Swapping interface residues in a minibinder against an SRPBCC protein

The binder covered a surface where a largely polar helical stretch met loops and strands bearing aromatic and acidic side chains. That surface belonged to an SRPBCC domain-containing protein from a Chloroflexota bacterium. All structures and binding outcomes here were predicted in silico, not measured.

Target sequence: MVQASTDAIVQEVEYPHPIDLVWEALTDRDAIAEWAFVEGAVVEGFRPEVGARYSFVDPDAEGWSGRVEGEILAVEPPHRLSYTWVGDGGSTVVTFILASTAHGTRLRLEQTGFDRYGENGQRARESMDEGWGRHILRGSFERVLDKLALKDQPRT

Starting minibinder, 90 residues: GFDEVYESMPPISESLFNDLLFFVSMDLFSLPREERRALFDIYRRIDELRERFRENGGELSPEDRERLRRAMEELYERNGDPFAEYFARR

Here is the predicted structure of the unmutated complex.
């Protein structure tokens, strides 16, 4: 039996968009730069290809050393994307799982490995859980999806 | 209030600076986007004090200790009990 750990993030959101559009938002470098935890972040090397290495830097963070780096672990279009997320003294694995629904797409986010932050694991998990939920999945990611959907519309 | 929290903080050390900088980094994830510029300013100020601490053989001047106290107070004002609880275990 596998149950959600108190050391893991698990969130689910349903979006009123087709699965391929949600997949595009998760895997397109320019989209990622718009929705990620710092709007306008410089995203280098992100390609949806197992073994691809990426990095991610906030250009507005004077003196902030919180560089994120990682490696793509799984790419199963349009359903599953997983990658390592290394920064701030720890290492986690982020996994997105998509499924079509009658009204759009269900996205599940899982992030595991907070024990690698040692004593800081609880703080890291709680803070990133809030960031993923409030600021990204119910914030910037929705705005990116809406923007992408407008590009697919006929000329107005 | 903060005076009581400050009296219970760990002594100034490399690990205290690292814990403070980690705490600010996590606030960038959890606090509203409007706080981001203030959080970057707090981060920069603590990081500069850490650099001075290192350059001065593990010491801060009285003026720099006061700057550090003010930066900690700003974190406490934004977080309240979570700040106090995090550092109570350190």
């Amino acid at each position: 039996m596998v149950q959600a750990s108190t050391d893991a993030i698990v969130q689910e959101v349903e979006y009123p968009h087709p699965i391929d559009l949600v997949w595009e938002a998760l895997t397109d470098r320019d989209a990622i730069a718009e929705w990620a935890f710092v709007e306008g972040a410089v995203v280098e090397g992100f390609r949806p290809e197992v073994g691809a290495r990426y990095s991610f830097v906030d250009p507005d963070a004077e003196g902030w050393s919180g560089r994120v780096e990682g490696e793509i672990l799984a790419v199963e279009p349009p359903h599953r994307l997983s990658y390592t997320w290394v920064g701030d003294g720890g290492s986690t694995v982020v996994t997105f799982i998509l499924a079509s629904t009658a009204h759009g797409t269900r996205l599940r986010l899982e992030q595991t490995g907070f024990d690698r932050y040692g004593e800081n694991g609880q703080r890291a998990r709680e803070s990133m859980d809030e960031g993923w939920g409030r600021h990204i999945l119910r914030g910037s990611f929705e705005r990116v999806l809406d923007k992408l959907a407008l590009k697919d519309q006929p000329r107005t | 209030g903060f005076d009581e929290v400050y009296e219970s903080m760990p002594p100034i050390s490399e690990s205290l600076f690292n814990d403070l900088l980690f705490f600010v980094s996590m606030d960038l994830f959890s606090l509203p986007r409007e706080e981001r510029r203030a959080l970057f300013d707090i981060y920069r100020r603590i990081d500069e004090l850490r650099e001075r601490f290192r350059e001065n053989g593990g010491e801060l001047s009285p003026e720099d200790r006061e700057r550090l106290r003010r930066a900690m107070e700003e974190l406490y004002e934004r977080n309240g009990d979570p700040f106090a609880e995090y550092f109570a275990r350190r």

The binder's second helix lay against target R123, S127 and M128, its third helix reached the loop around target W64, and its tail met target N120. Each variant was made from the running best, initially this starting design, and every swap was in the binder.

The first variant changed F to K at position 23, M to F at 26 and D to E at 27. All three old residues met target R123, D27 through a salt bridge, and M26 also contacted target D88, A124, S127 and M128. It scored far below the running best. No reliable binding pose emerged, perhaps because so much changed around one arginine.

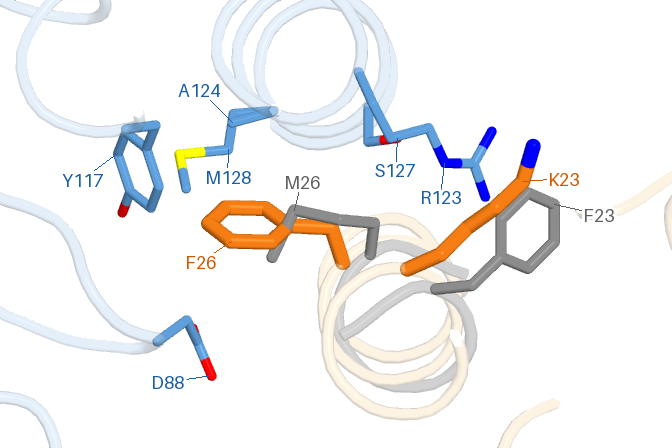
The swaps at 23 and 26 near target R123 and M128, with old side chains gray, new ones orange and target residues blue. Throughout, dashed lines are the polar contacts of just the one model drawn; the text goes by what most predictions agree on, which may be fewer bonds.

Next came F to L at position 29, P to M at 32 and R to L at 44. F29 had nestled against target F37, W85 and M128, while P32 grazed target R134 and H135, and R44 target E62. The calculation strongly disfavored the variant. Its placement was uncertain, and the cost could not be assigned to one swap.

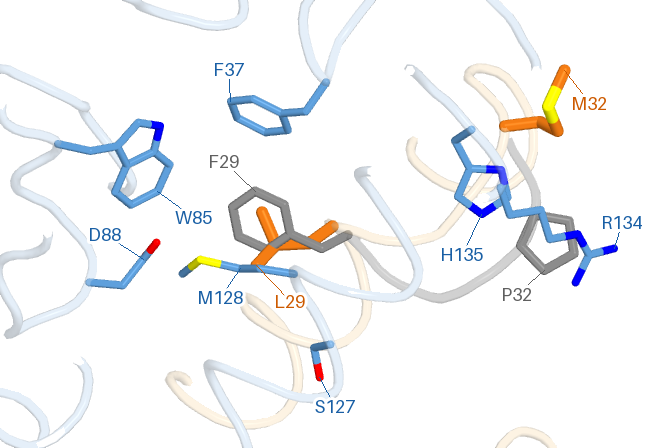
The swaps at 29 and 32 near target F37, W85 and H135.

Another variant paired D to S at position 27, the salt-bridge partner of target R123, with R to Y at 44, which skimmed target E62. It underperformed badly in silico. No convincing complex formed, possibly because neutral serine could not replace the charge pairing.

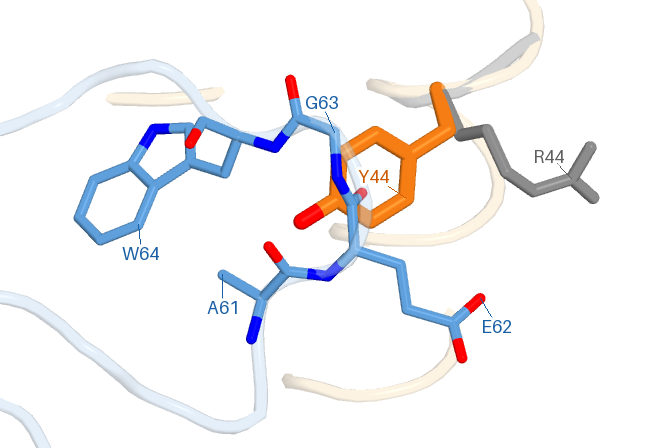
R to Y at 44 beside target E62 and W64.

In the third helix, F to L at position 40 accompanied Y to F at 43. F40 had rested on target D58, A61 and W64, while Y43 touched target G63 and hydrogen-bonded to S65. The pair was predicted to be deleterious. L40 kept target A61 and W64, and F43 met G63 and W64 but lacked the hydroxyl for bonding to S65. In this pose, the lost contacts may have outweighed the gains.

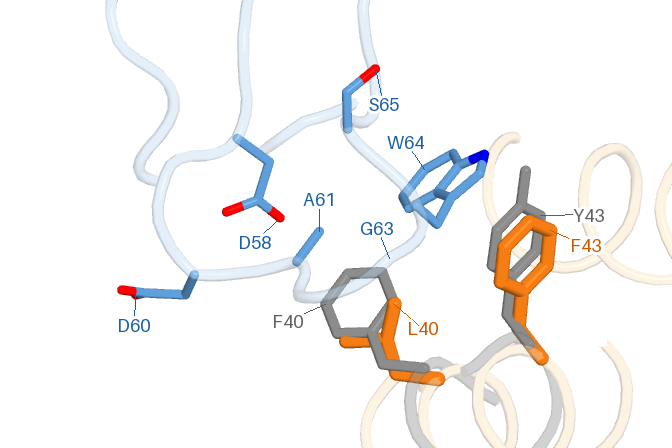
The swaps at 40 and 43 near target D58, W64 and S65.

L to F at position 28 was tried with Y to Q at 86. L28 had leaned on target W64, while Y86 hydrogen-bonded to target N120 and lay against R123. This variant scored well below the running best. It could not be placed reliably; crowding at 28 or losing the tyrosine ring might have been responsible.

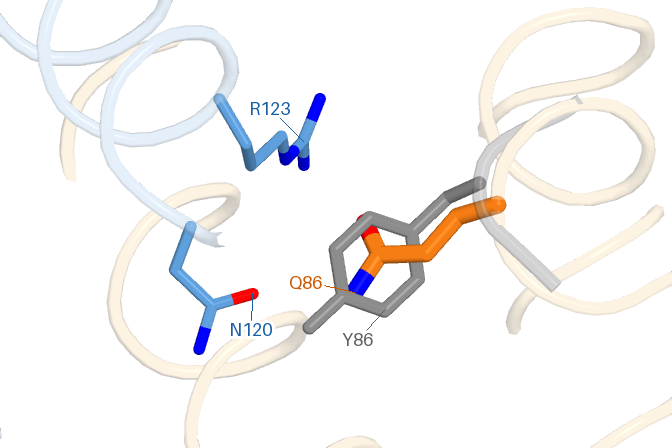
Y to Q at 86 beside target N120 and R123.

The following variant combined F to M at position 23, S to A at 25 and F to E at 40. F23 had covered target R123, S25 brushed target D88, and F40 sat against target D58, A61 and W64. The combination was predicted to be strongly deleterious. Its pose was unresolved, with repulsion between the new glutamate and target D58 one plausible contributor.

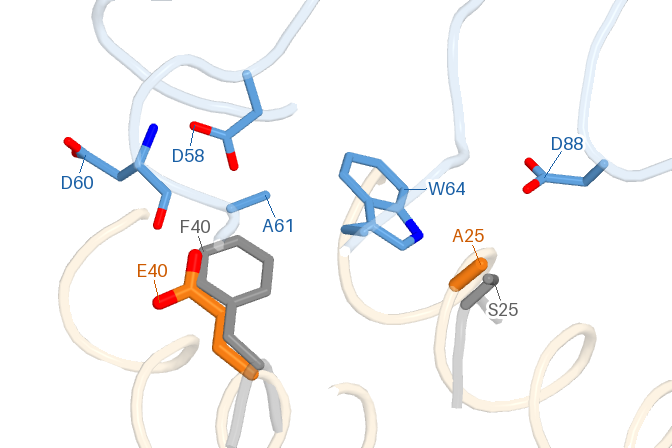
The swaps at 25 and 40 near target D88, D58 and W64.

Then came R to N at position 36 and R to K at 90. R36 had pressed on target V38, while R90 formed a salt bridge with target E119 and a hydrogen bond with N120. The variant outperformed the running best in silico, and both swaps were carried forward. N36 only grazed target V38 and E39, and K90 retained the bond to N120. Binder R33 gained a hydrogen bond to the target backbone at E34, and binder S25 settled against target D88, so the benefit may have been indirect.

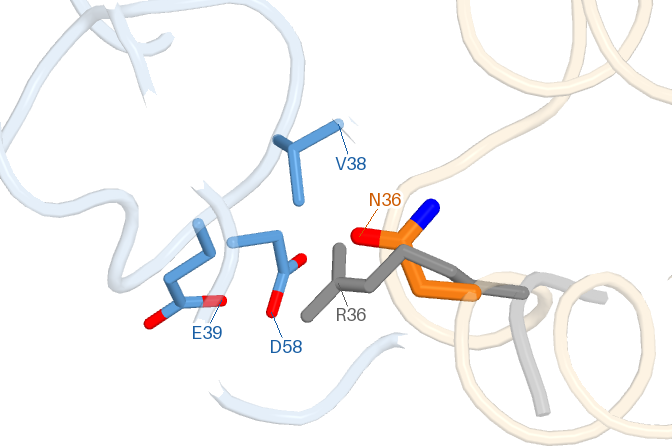
R to N at 36 beside target V38 and E39.

L to F at position 31 was combined with R to M at 44. The old residues had only light contact with target H135 and E62, respectively. The calculation heavily disfavored this pair. No dependable pose remained, which such marginal contacts did not explain.

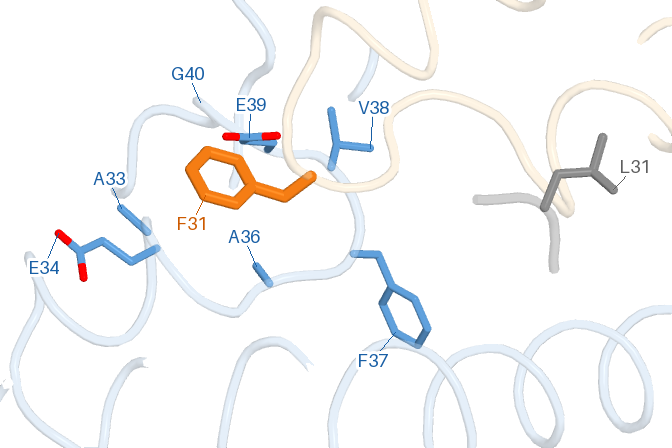
L to F at 31 near target F37, V38 and E39.

The same lightly engaged sites then received L to I at position 31 and R to E at 44. The result fell far below the running best. The binder shifted, with I31 still brushing target H135 and E44 finding no steady partner. An acid near target E62 may have been unwelcome.

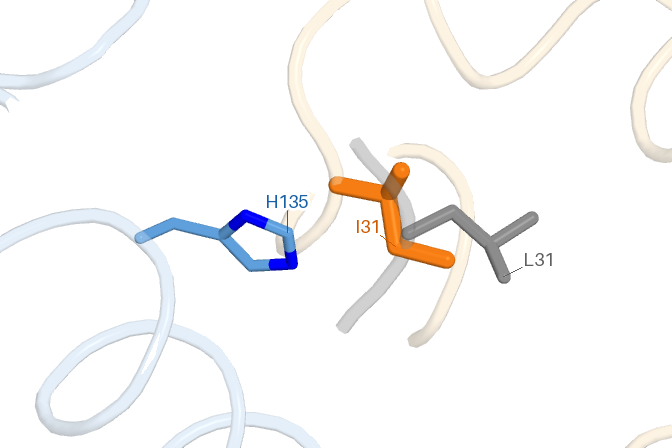
L to I at 31 beside target H135.

Another variant made M to K at position 26, L to S at 31 and N back to R at 36. M26 had fitted among target R123, A124, S127 and M128, while L31 skimmed target H135, and N36 target V38 and E39. It underperformed severely in silico. No clear pose emerged, plausibly because lysine brought a charge into a closely packed site beside an arginine.

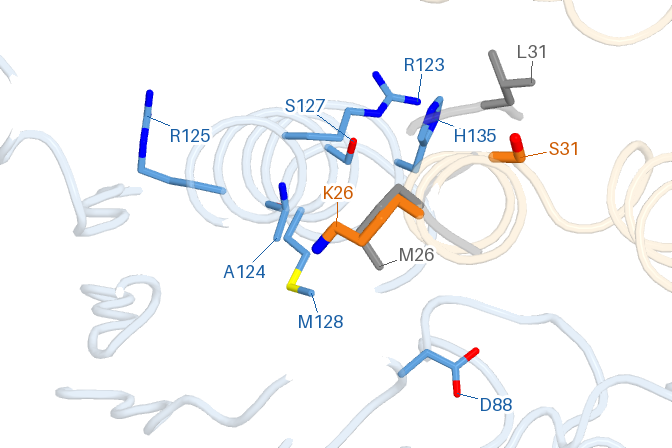
The swaps at 26 and 31 near target R123, M128 and H135.

L to E at position 28 came with F to Y at 29 and R to K at 44. L28 had contacted target W64, F29 target F37, W85 and M128, and R44, faintly, target E62. These swaps were predicted to be highly deleterious. The complex was poorly defined; a carboxylate against target W64 might have contributed.

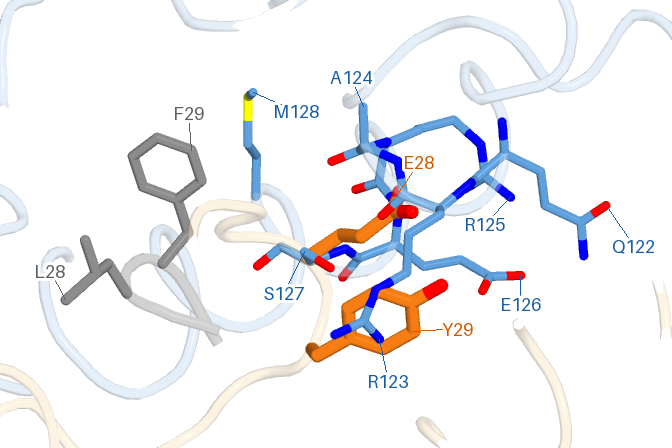
The swaps at 28 and 29 with target R123, S127 and M128.

Next were F to S at position 22 and R to K at 33. F22 had lain across target Y117, N120 and R123, and R33 hydrogen-bonded to the target backbone at E34, W35 and A36. The variant scored far below the running best. It lacked a reliable pose, perhaps because serine offered little packing surface and lysine fewer hydrogen-bonding options.

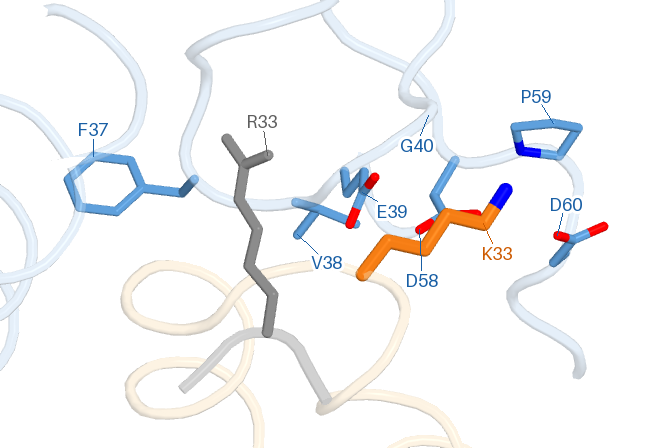
R to K at 33 near target V38, E39 and D58.

M to Q at position 26 was paired with Y to H at 86. M26 had occupied the patch around target A124 and M128, and Y86 engaged target N120 and R123. The calculation disfavored the pair by a wide margin. Placement was uncertain; a polar amide may have suited the methionine site poorly, though that swap was not isolated.

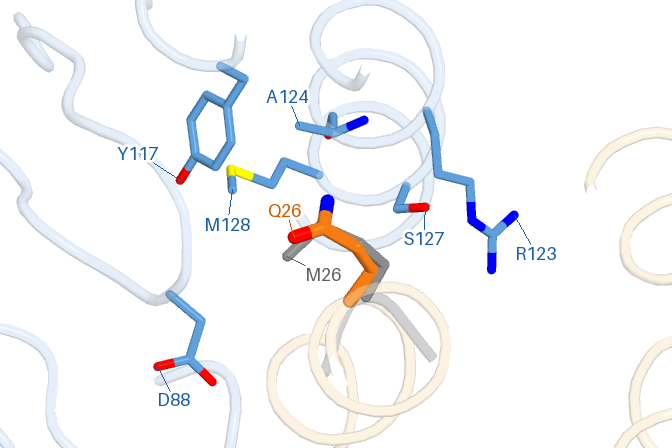
M to Q at 26 among target R123, A124 and M128.

A further variant changed F to M at position 23, R to K at 33 and N to S at 79. F23 had rested on target R123, which N79 grazed, and R33 bonded to the target backbone from E34 to A36. It greatly underperformed in silico. M23 scarcely reached target R123, S79 had no steady contact, and K33 touched target V38 while keeping only the E34 bond. Binder D27 also lost its salt bridge, suggesting a loosened hold around target R123.

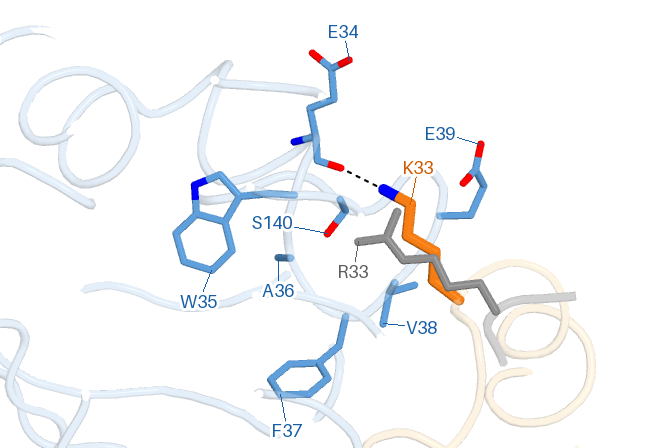
R to K at 33 beside target E34, W35 and A36.

F to Q at position 29 was then combined with F to L at 40 and Y to W at 43. F29 had contacted target F37, W85 and M128, F40 target V38, D58, A61 and W64, and Y43 target W64. The variant scored above the running best and replaced it, carrying all three swaps forward. In a shifted pose, Q29 lay against target W64 and hydrogen-bonded to the backbone of D88, L40 met target E62, and W43 covered target G63. The binder backbone gained hydrogen bonds to target R123 and S127. This reseating probably helped, although no single swap could be credited, and L40 had earlier appeared in a disfavored pair.

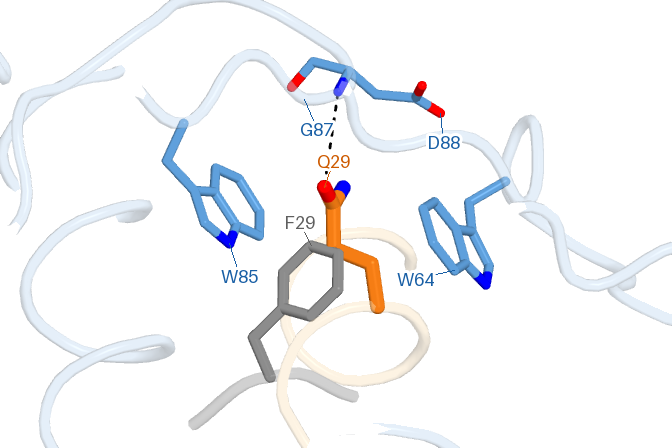
F to Q at 29 near target W64, W85 and D88.

R to E at position 33 followed, with W to F at 43. R33 now formed a salt bridge with target D58 and touched V38 and D60, while W43 rested on target G63. The change was predicted to be strongly deleterious. No credible pose survived, likely in part because glutamate faced an acidic loop.

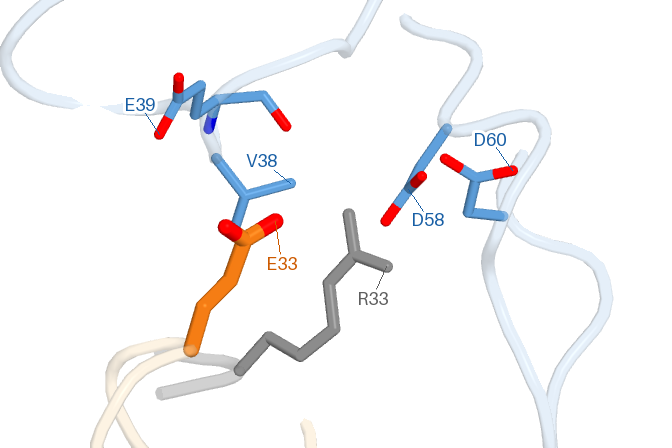
R to E at 33 near target D58 and D60.

M to H at position 26 was tried with L to S at 28. M26 had sat against target R123, A124 and M128, and L28 against target G63. This variant scored far below the running best. Its position was unresolved, possibly because both swaps removed hydrophobic surface from the second helix.

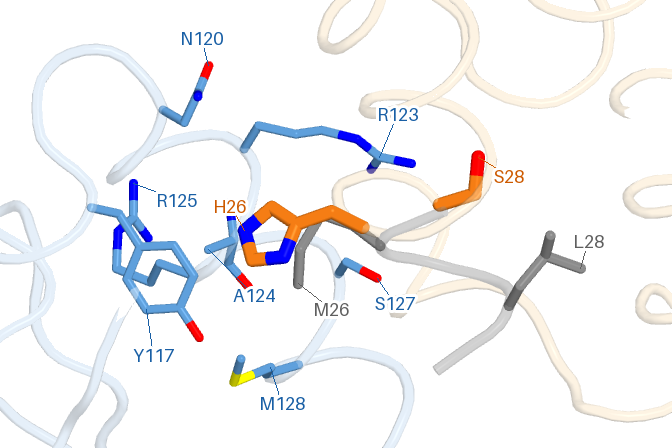
The swaps at 26 and 28 with target R123, A124 and M128.

Another variant made M to A at position 26, D to A at 27 and P to F at 32. M26 had filled its patch by target M128, D27 bonded to target R123 and S127, and P32 lay on target H135. The calculation sharply disfavored it. No trustworthy pose appeared, perhaps because alanines supplied neither the packing nor the salt bridge.

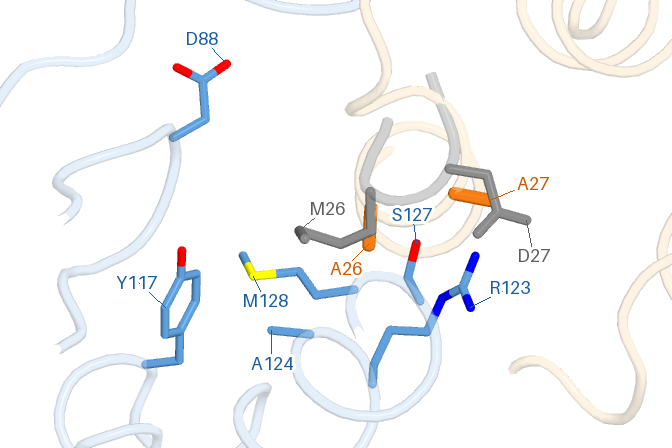
The alanine swaps at 26 and 27 near target R123, S127 and M128.

The best design overall carried Q29, N36, L40, W43 and K90. It scored far above the start, with a confidently predicted interface.

Final sequence: GFDEVYESMPPISESLFNDLLFFVSMDLQSLPREENRALLDIWRRIDELRERFRENGGELSPEDRERLRRAMEELYERNGDPFAEYFARK

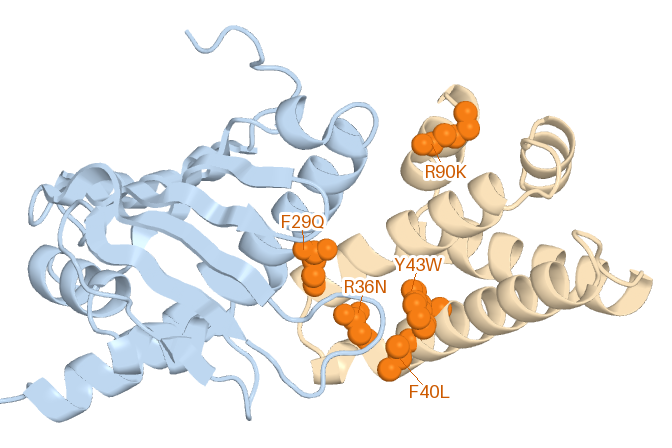
The final complex, with the target pale blue, the binder pale orange and side chains that differ from the start as orange spheres.

The predictions favored a binder whose second helix gripped the target from N120 to M128. That meant aromatic rings at binder positions 22 and 23, flexible, nonpolar methionine at 26, aspartate at 27 for target R123 and S127, and leucine at 28. Glutamine at 29, able to bond to the target backbone, was favored together with leucine at 40 and tryptophan at 43, and asparagine at 36 together with lysine at 90. Around this core, binder Y86 engaged target N120 and R123, while the positive charges of R33, R44 and K90 paired with target D58, E62 and E119, respectively.

The calculation disfavored every variant that replaced binder F23, M26, D27, L28, R33 or Y86, as well as those altering the seemingly peripheral L31, P32 or R44. Acids facing the target's acidic loop, at binder positions 33, 40 or 44, also looked worth avoiding. Because swaps always came in groups, these predicted preferences were firmer for combinations than for any single side chain.